Designing a nanobody against a Chitinophaga receiver domain

The target is a response regulator receiver domain-containing protein from Chitinophaga, and the sequence used here may be just one domain of it.

Target sequence: MTRKILITESEVDIKLLLSSLLKKHYQISFVNDAKLLLEGAFEKPDLFILNSQLPDHNILEVCRRLKSDINTKEIPILIISASEDIDSLMEACPGDDFIRKPFSGSELLAKVHSAINTNITSK

Starting nanobody: QVQLVETGGGLVQAGGSLRLSCATSGFTSIIILSGWYRQAPGKERELVASILISGEIYYADSVKGRFTISRDNAKNTISLEMNSLKPDDTAVYYCNIIIRPRFFKRNWGQGTQVTVSS

The site on the target includes a helical stretch rich in hydrophobic side chains (V12, I14, L16, L17, L18 and L21), with the acidic E11 and D13 at one end. Beside it lie the target's strand residue I80 and its loop from K101 to S104, which leads into a helix at G105.

Residues are numbered sequentially along each chain, not by an antibody convention. Substitutions are always in the binder, and each mutant is made from and compared with the current lead, initially the starting nanobody. All structures and binding effects described here are computed predictions, not measurements.

1. What does L33N in CDR1 do? Result: The mutant ranks worse and is set aside. Binder L33 rests against target D13 and L17, whereas the mutant cannot be placed reliably on the target. A polar amide is probably a poor replacement for leucine beside the hydrophobic target L17.

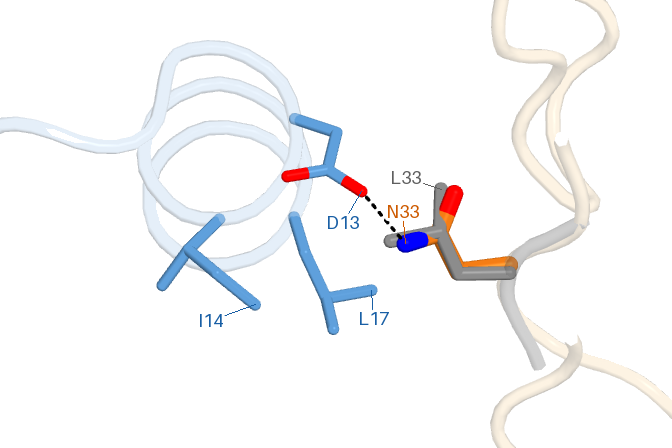
L33N is shown near target D13, I14 and L17, with the old side chain in gray, the new one in orange and target residues in blue. In every panel, a dashed line is a polar contact in that particular model; the text counts only contacts that most of the models share.

2. How does I32V in CDR1 fare together with L52E and E56Q in CDR2? Result: The predicted effect is negative, so the current lead stays. Before the change, binder I32 grazes target L17, binder L52 lies against target L16 and L17, and binder E56 forms a salt bridge with target K23. The mutant has no dependable modelled complex. A charge beside the leucines or the loss of the ion pair could be responsible, but the substitutions cannot be judged separately.

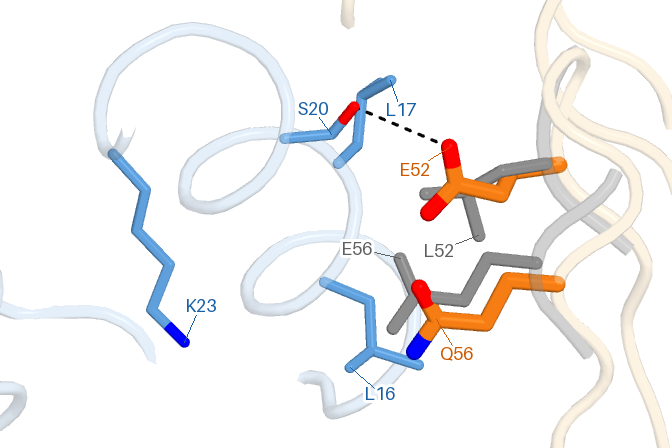
L52E and E56Q are shown with target L16, L17, S20 and K23.

3. What follows from the charge reversal R100E in CDR3? Result: Predicted binding is improved, and this mutant becomes the current lead. Binder R100 has no consistent partner, while the glutamate just reaches target G105. So light a contact does not explain the gain, although an acidic side chain may suit the start of a helix, where backbone NH groups are exposed.

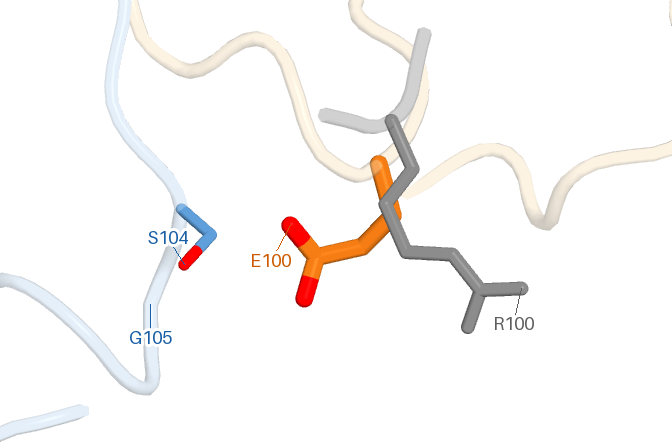
R100E is shown with target S104 and G105.

4. What happens with F103Q in CDR3? Result: It is predicted to impair binding and is not kept. Binder F103 nestles against target L17, L21, F103 and S104, and its backbone hydrogen-bonds to that of target F103. Glutamine preserves this bond and the loop contacts but loses both leucines, while binder F104 picks up target L17. This suggests that the position needs a large nonpolar surface to reach the helix as well as the loop.

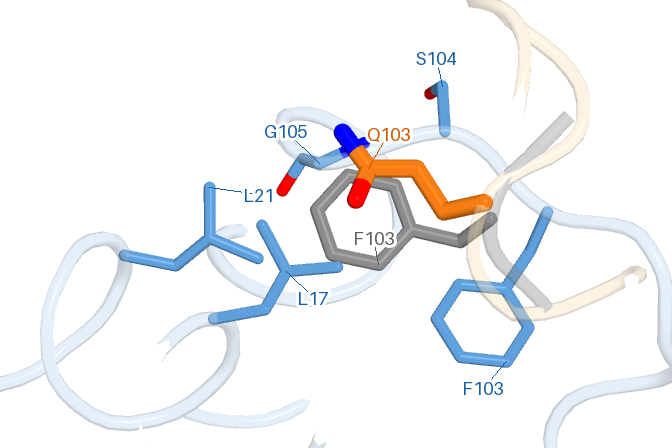
F103Q is shown with target L17, L21, F103, S104 and G105.

5. How does the neighboring substitution F104M compare? Result: Predicted binding is essentially unchanged, and the current lead keeps phenylalanine. Binder F104 contacts target I14, K101 and F103, and methionine holds on to all but the lysine. Elsewhere, binder Y37 gains a hydrogen bond to target E11, and binder S50 settles against target D13. A flexible hydrophobic chain seems able to stand in for the ring here.

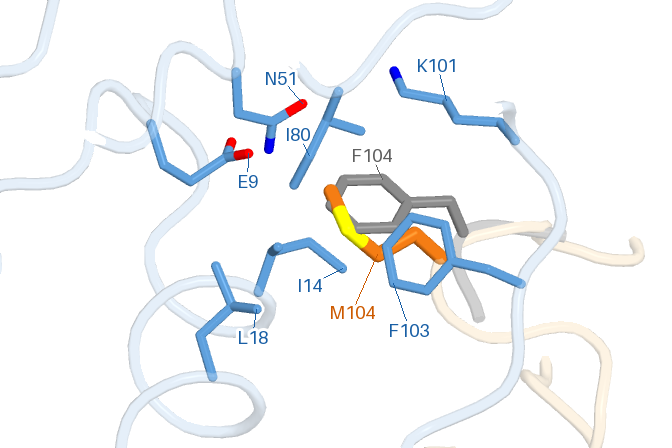
F104M is shown with target residues including I14, L18, I80, K101 and F103.

6. What is the effect of E56I in CDR2? Result: The mutant ranks about the same and is not adopted. In the current lead, binder E56 only brushes target L16 and K23, without the salt bridge seen at the start. Isoleucine stays in light contact with target L16, and binder S50 again meets target D13. Position 56 appears too peripheral for its charge to matter much.

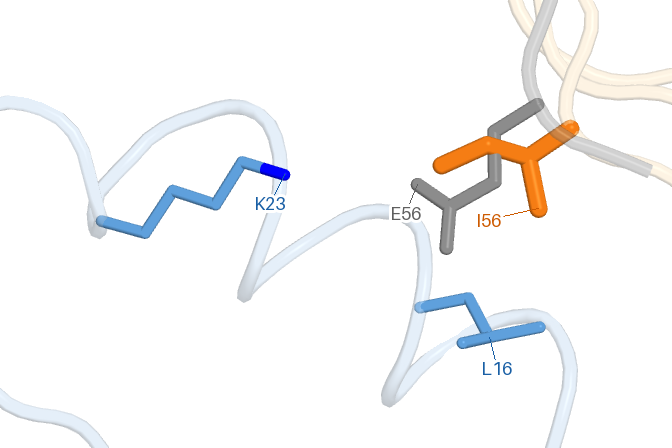
E56I is shown with target L16 and K23.

7. What does R106Y in CDR3 bring? Result: It brings a predicted loss, so arginine stays. Binder R106 forms salt bridges with target E11 and D13 and leans on target I14, whereas tyrosine offers only a hydrogen bond to target D13. Binder I98 gains contact with target L17 and binder E100 bonds to the backbone of target G105, but binder R102 leaves target P102. The likeliest cost is the missing positive charge opposite the acidic patch.

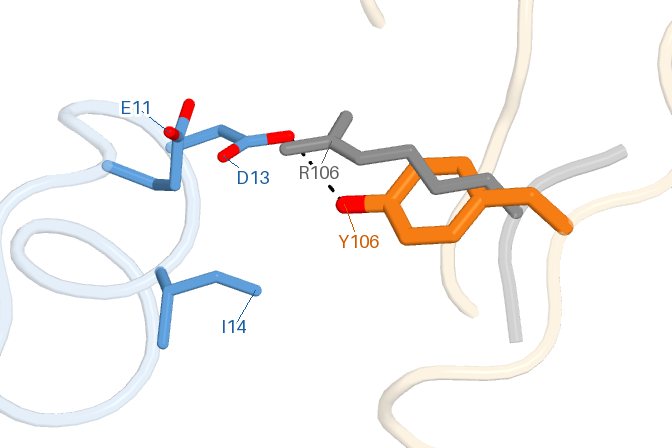
R106Y is shown with target E11, D13 and I14.

8. What if L52V in CDR2 is combined with P101F and F103P in CDR3? Result: Predicted binding is reduced, and none is carried forward. Binder V52 still meets target L16 and L17, though binder E56 replaces binder Y58 against target L16. Binder P101 lies against target S104 and shares a backbone hydrogen bond with it, while phenylalanine there merely skims target P102 and F103. Binder P103 still touches target F103 but loses the backbone bond, along with target L17, L21 and S104. Proline has neither a backbone NH nor an aromatic ring, making F103P a plausible but unproven cause.

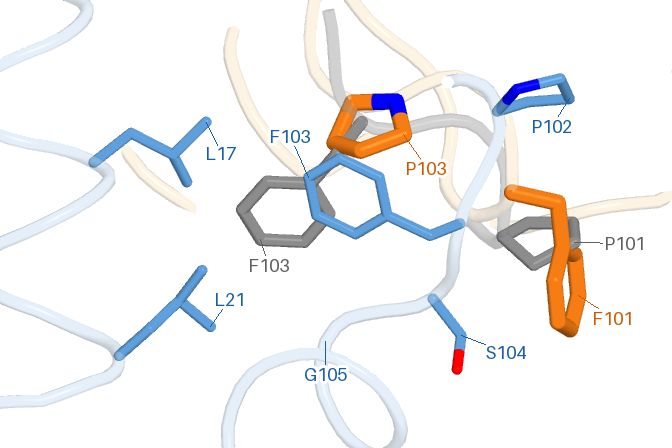
F103P and P101F are shown with target L17, L21 and P102 through G105.

9. How does I98M in CDR3 rank? Result: The predicted effect is neutral, and isoleucine is retained. Binder I98 has only a glancing contact with target I14. Methionine also reaches target L17, but just as lightly, so the longer chain apparently adds little useful packing.

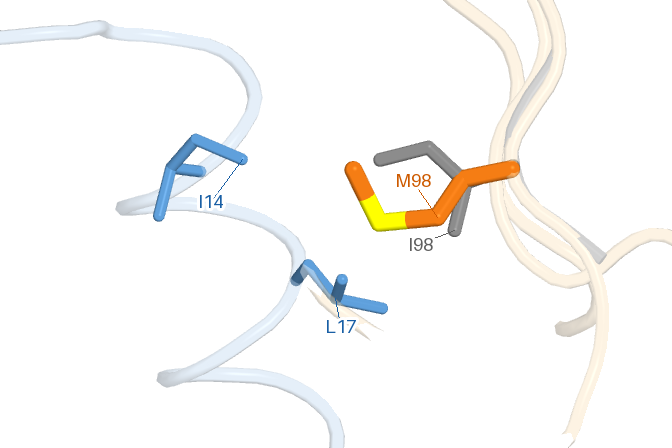
I98M is shown with target I14 and L17.

10. What comes of pairing E100K and P101R in CDR3? Result: The pair ranks worse and is dropped. Binder position 100 trades a faint contact with target G105 for one with target S104. Binder R101 lacks proline's backbone bond to target S104 and only grazes that residue and target F103. Together with R100E, this suggests that positive charge is unfavorable in this part of CDR3, although neither substitution is tested alone.

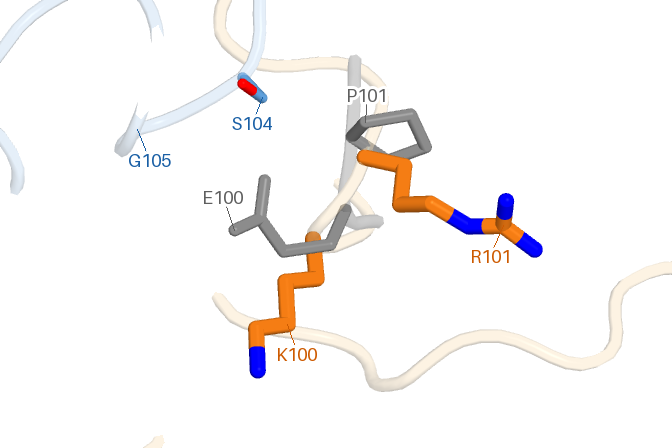
P101R and E100K are shown with target S104 and G105.

11. How do S50Y in CDR2 and F104E in CDR3 perform together? Result: The predicted loss is large, and the current lead stands. Binder S50 sits at the edge of target D13, and binder F104 lies against target I14, K101 and F103. No trustworthy arrangement emerges for the mutant. Glutamate may bury a charge in a mostly hydrophobic recess, and tyrosine may crowd the space that serine occupies; either or both could contribute.

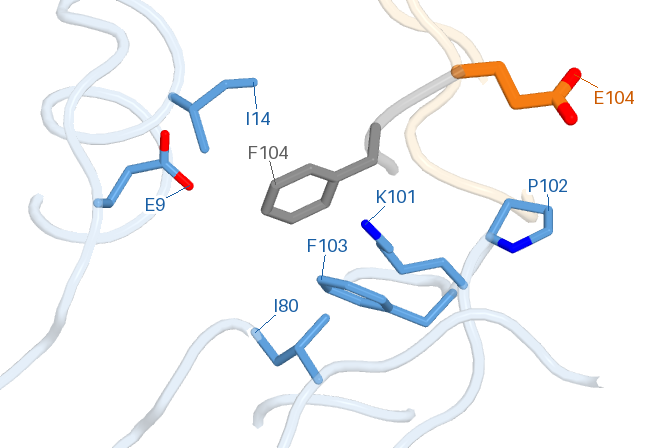
F104E is shown with target E9, I14, I80, K101, P102 and F103.

12. What do P101D and F103Y do in CDR3? Result: They are predicted to improve binding, and both enter the current lead. Binder Y103 keeps the contacts with target L17, L21, F103 and S104, preserves the backbone bond, and adds target G105. Binder D101 gives up the backbone bond to target S104 and only brushes target F103 and S104, so that bond seems dispensable. The benefit could come from the larger aromatic side chain, the added negative charge, or both.

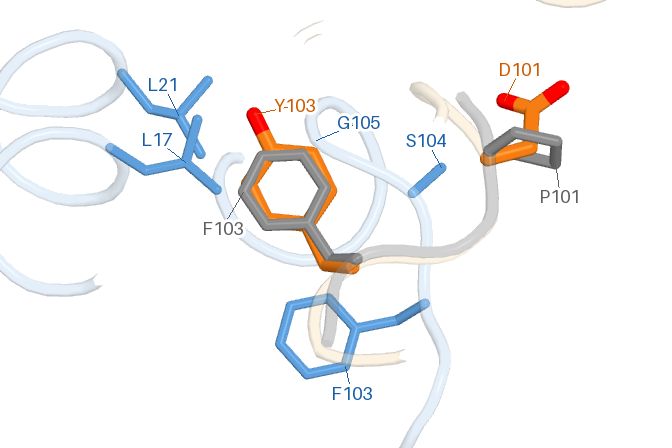
F103Y and P101D are shown with target L17, L21, F103, S104 and G105.

13. Where does F104L in CDR3 leave the design? Result: It ranks about level with the current lead, which is retained. Binder F104 now contacts target I14, L18, I80, K101 and F103, and the smaller leucine keeps target I14, L18 and F103. As with methionine, hydrophobic character appears to matter more than aromaticity.

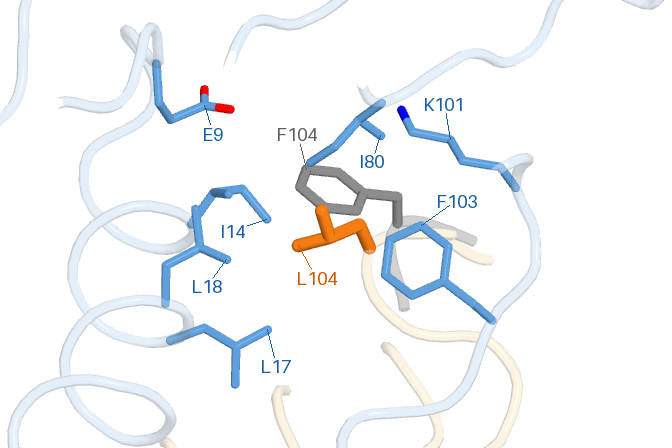
F104L is shown with target residues including I14, L18, I80, K101 and F103.

14. What happens when F104L comes with I32V in CDR1? Result: The predicted effect is positive, and both are carried forward. Binder V32 rests on target L17 as isoleucine does, and binder L104 sits against target L18 and F103. Binder E100 gains hydrogen bonds to the backbone of target G105, including through its own backbone. Since F104L alone is neutral, I32V seems to make the difference, by itself or in concert with leucine. Its own contact does not explain why, though a smaller side chain might let CDR3 settle differently.

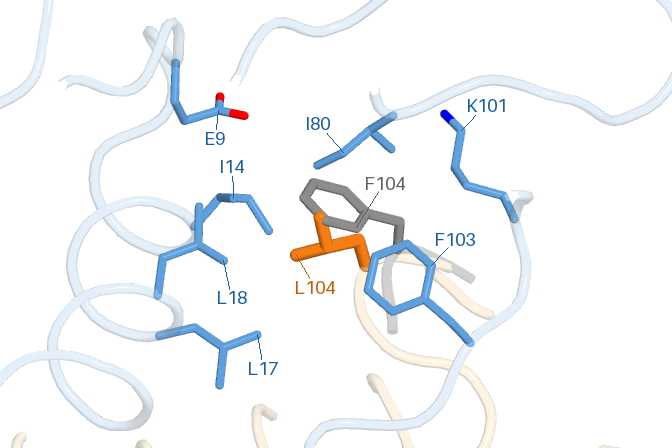
F104L is shown with target residues including I14, L17, L18 and F103.

15. What is the outcome of D101V with R106T in CDR3? Result: Predicted binding is sharply reduced, and neither is kept. Binder D101 only skims target F103 and S104, but binder R106 pairs with target E11 and D13 and contacts target I14. The mutant's placement is too uncertain to assign contacts. Short, neutral threonine cannot form those salt bridges, an explanation consistent with R106Y, although D101V may add to the loss.

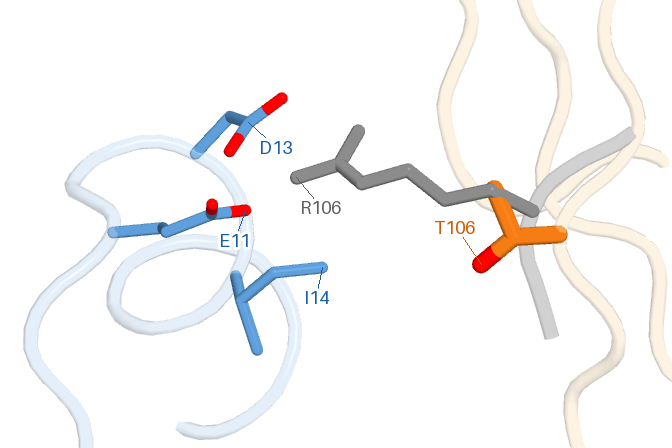
R106T, with the mutant overlaid on the earlier design's pose, is shown with target E11, D13 and I14.

16. How does S54D in CDR2 fare with Y103F and K105S in CDR3? Result: The combination gives a predicted gain and becomes the current lead. Binder S54 and K105 have no lasting contacts, while their replacements lightly touch target S20 and K101, respectively. Binder F103 keeps all of tyrosine's partners and adds target L108. The backbone of binder L104 also bonds to target K101, and binder S50 closes in on target D13. Deeper ring packing or less repulsion near target K101 might help, but no single substitution can take the credit.

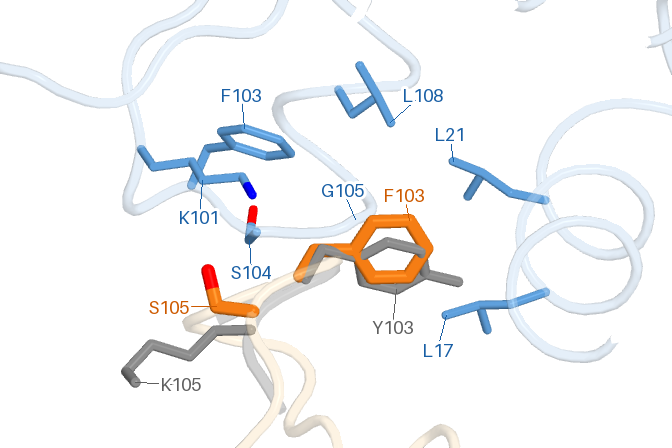
Y103F and K105S are shown with target residues including L17, L21, K101, F103 and L108.

This last mutant is the best design overall. It ranks far better than the starting nanobody, and its interface is predicted with confidence. It carries I32V, S54D, R100E, P101D, F104L and K105S, with binder position 103 back at phenylalanine.

Final nanobody: QVQLVETGGGLVQAGGSLRLSCATSGFTSIIVLSGWYRQAPGKERELVASILIDGEIYYADSVKGRFTISRDNAKNTISLEMNSLKPDDTAVYYCNIIIEDRFLSRNWGQGTQVTVSS

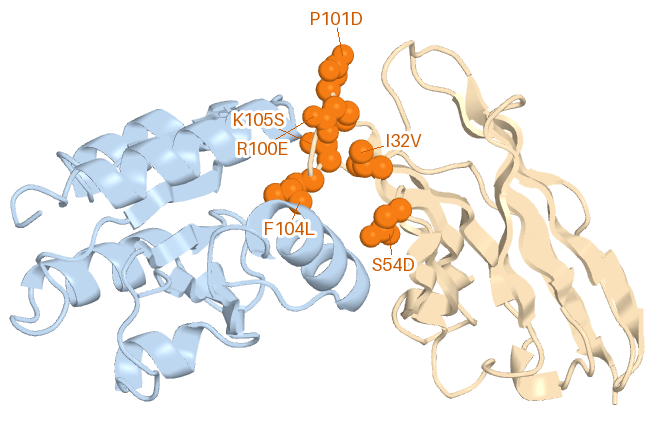
The final complex is shown with the target in pale blue, the binder in pale orange and the side chains that differ from the start as orange spheres.

The predictions favor a binder whose CDR3 spans the target's hydrophobic helix and the adjacent loop. Binder position 103 does best with an aromatic ring, phenylalanine or tyrosine, against target L17 and L21, and a backbone bond to target F103. Binder position 104 accepts phenylalanine, methionine or leucine, while 106 favors arginine facing target D13. Nearby, the better-ranked binders have acidic residues at 100 and 101, with binder E100 bonding to the backbone of target G105 and S106.

Around this core, the modelled interface uses binder V32, L33, L52, Y58 and I98 to cover target V12, L16 and L17, while binder Y37 and S50 supply hydrogen bonds to target E11 and D13. The predictions argue against asparagine at binder position 33, glutamine or proline at 103, positive charge at 100, and removal of the arginine at 106. Glutamate at the binder's hydrophobic positions 52 and 104 also looks best avoided, though that evidence, like the case against proline, comes only from combined substitutions.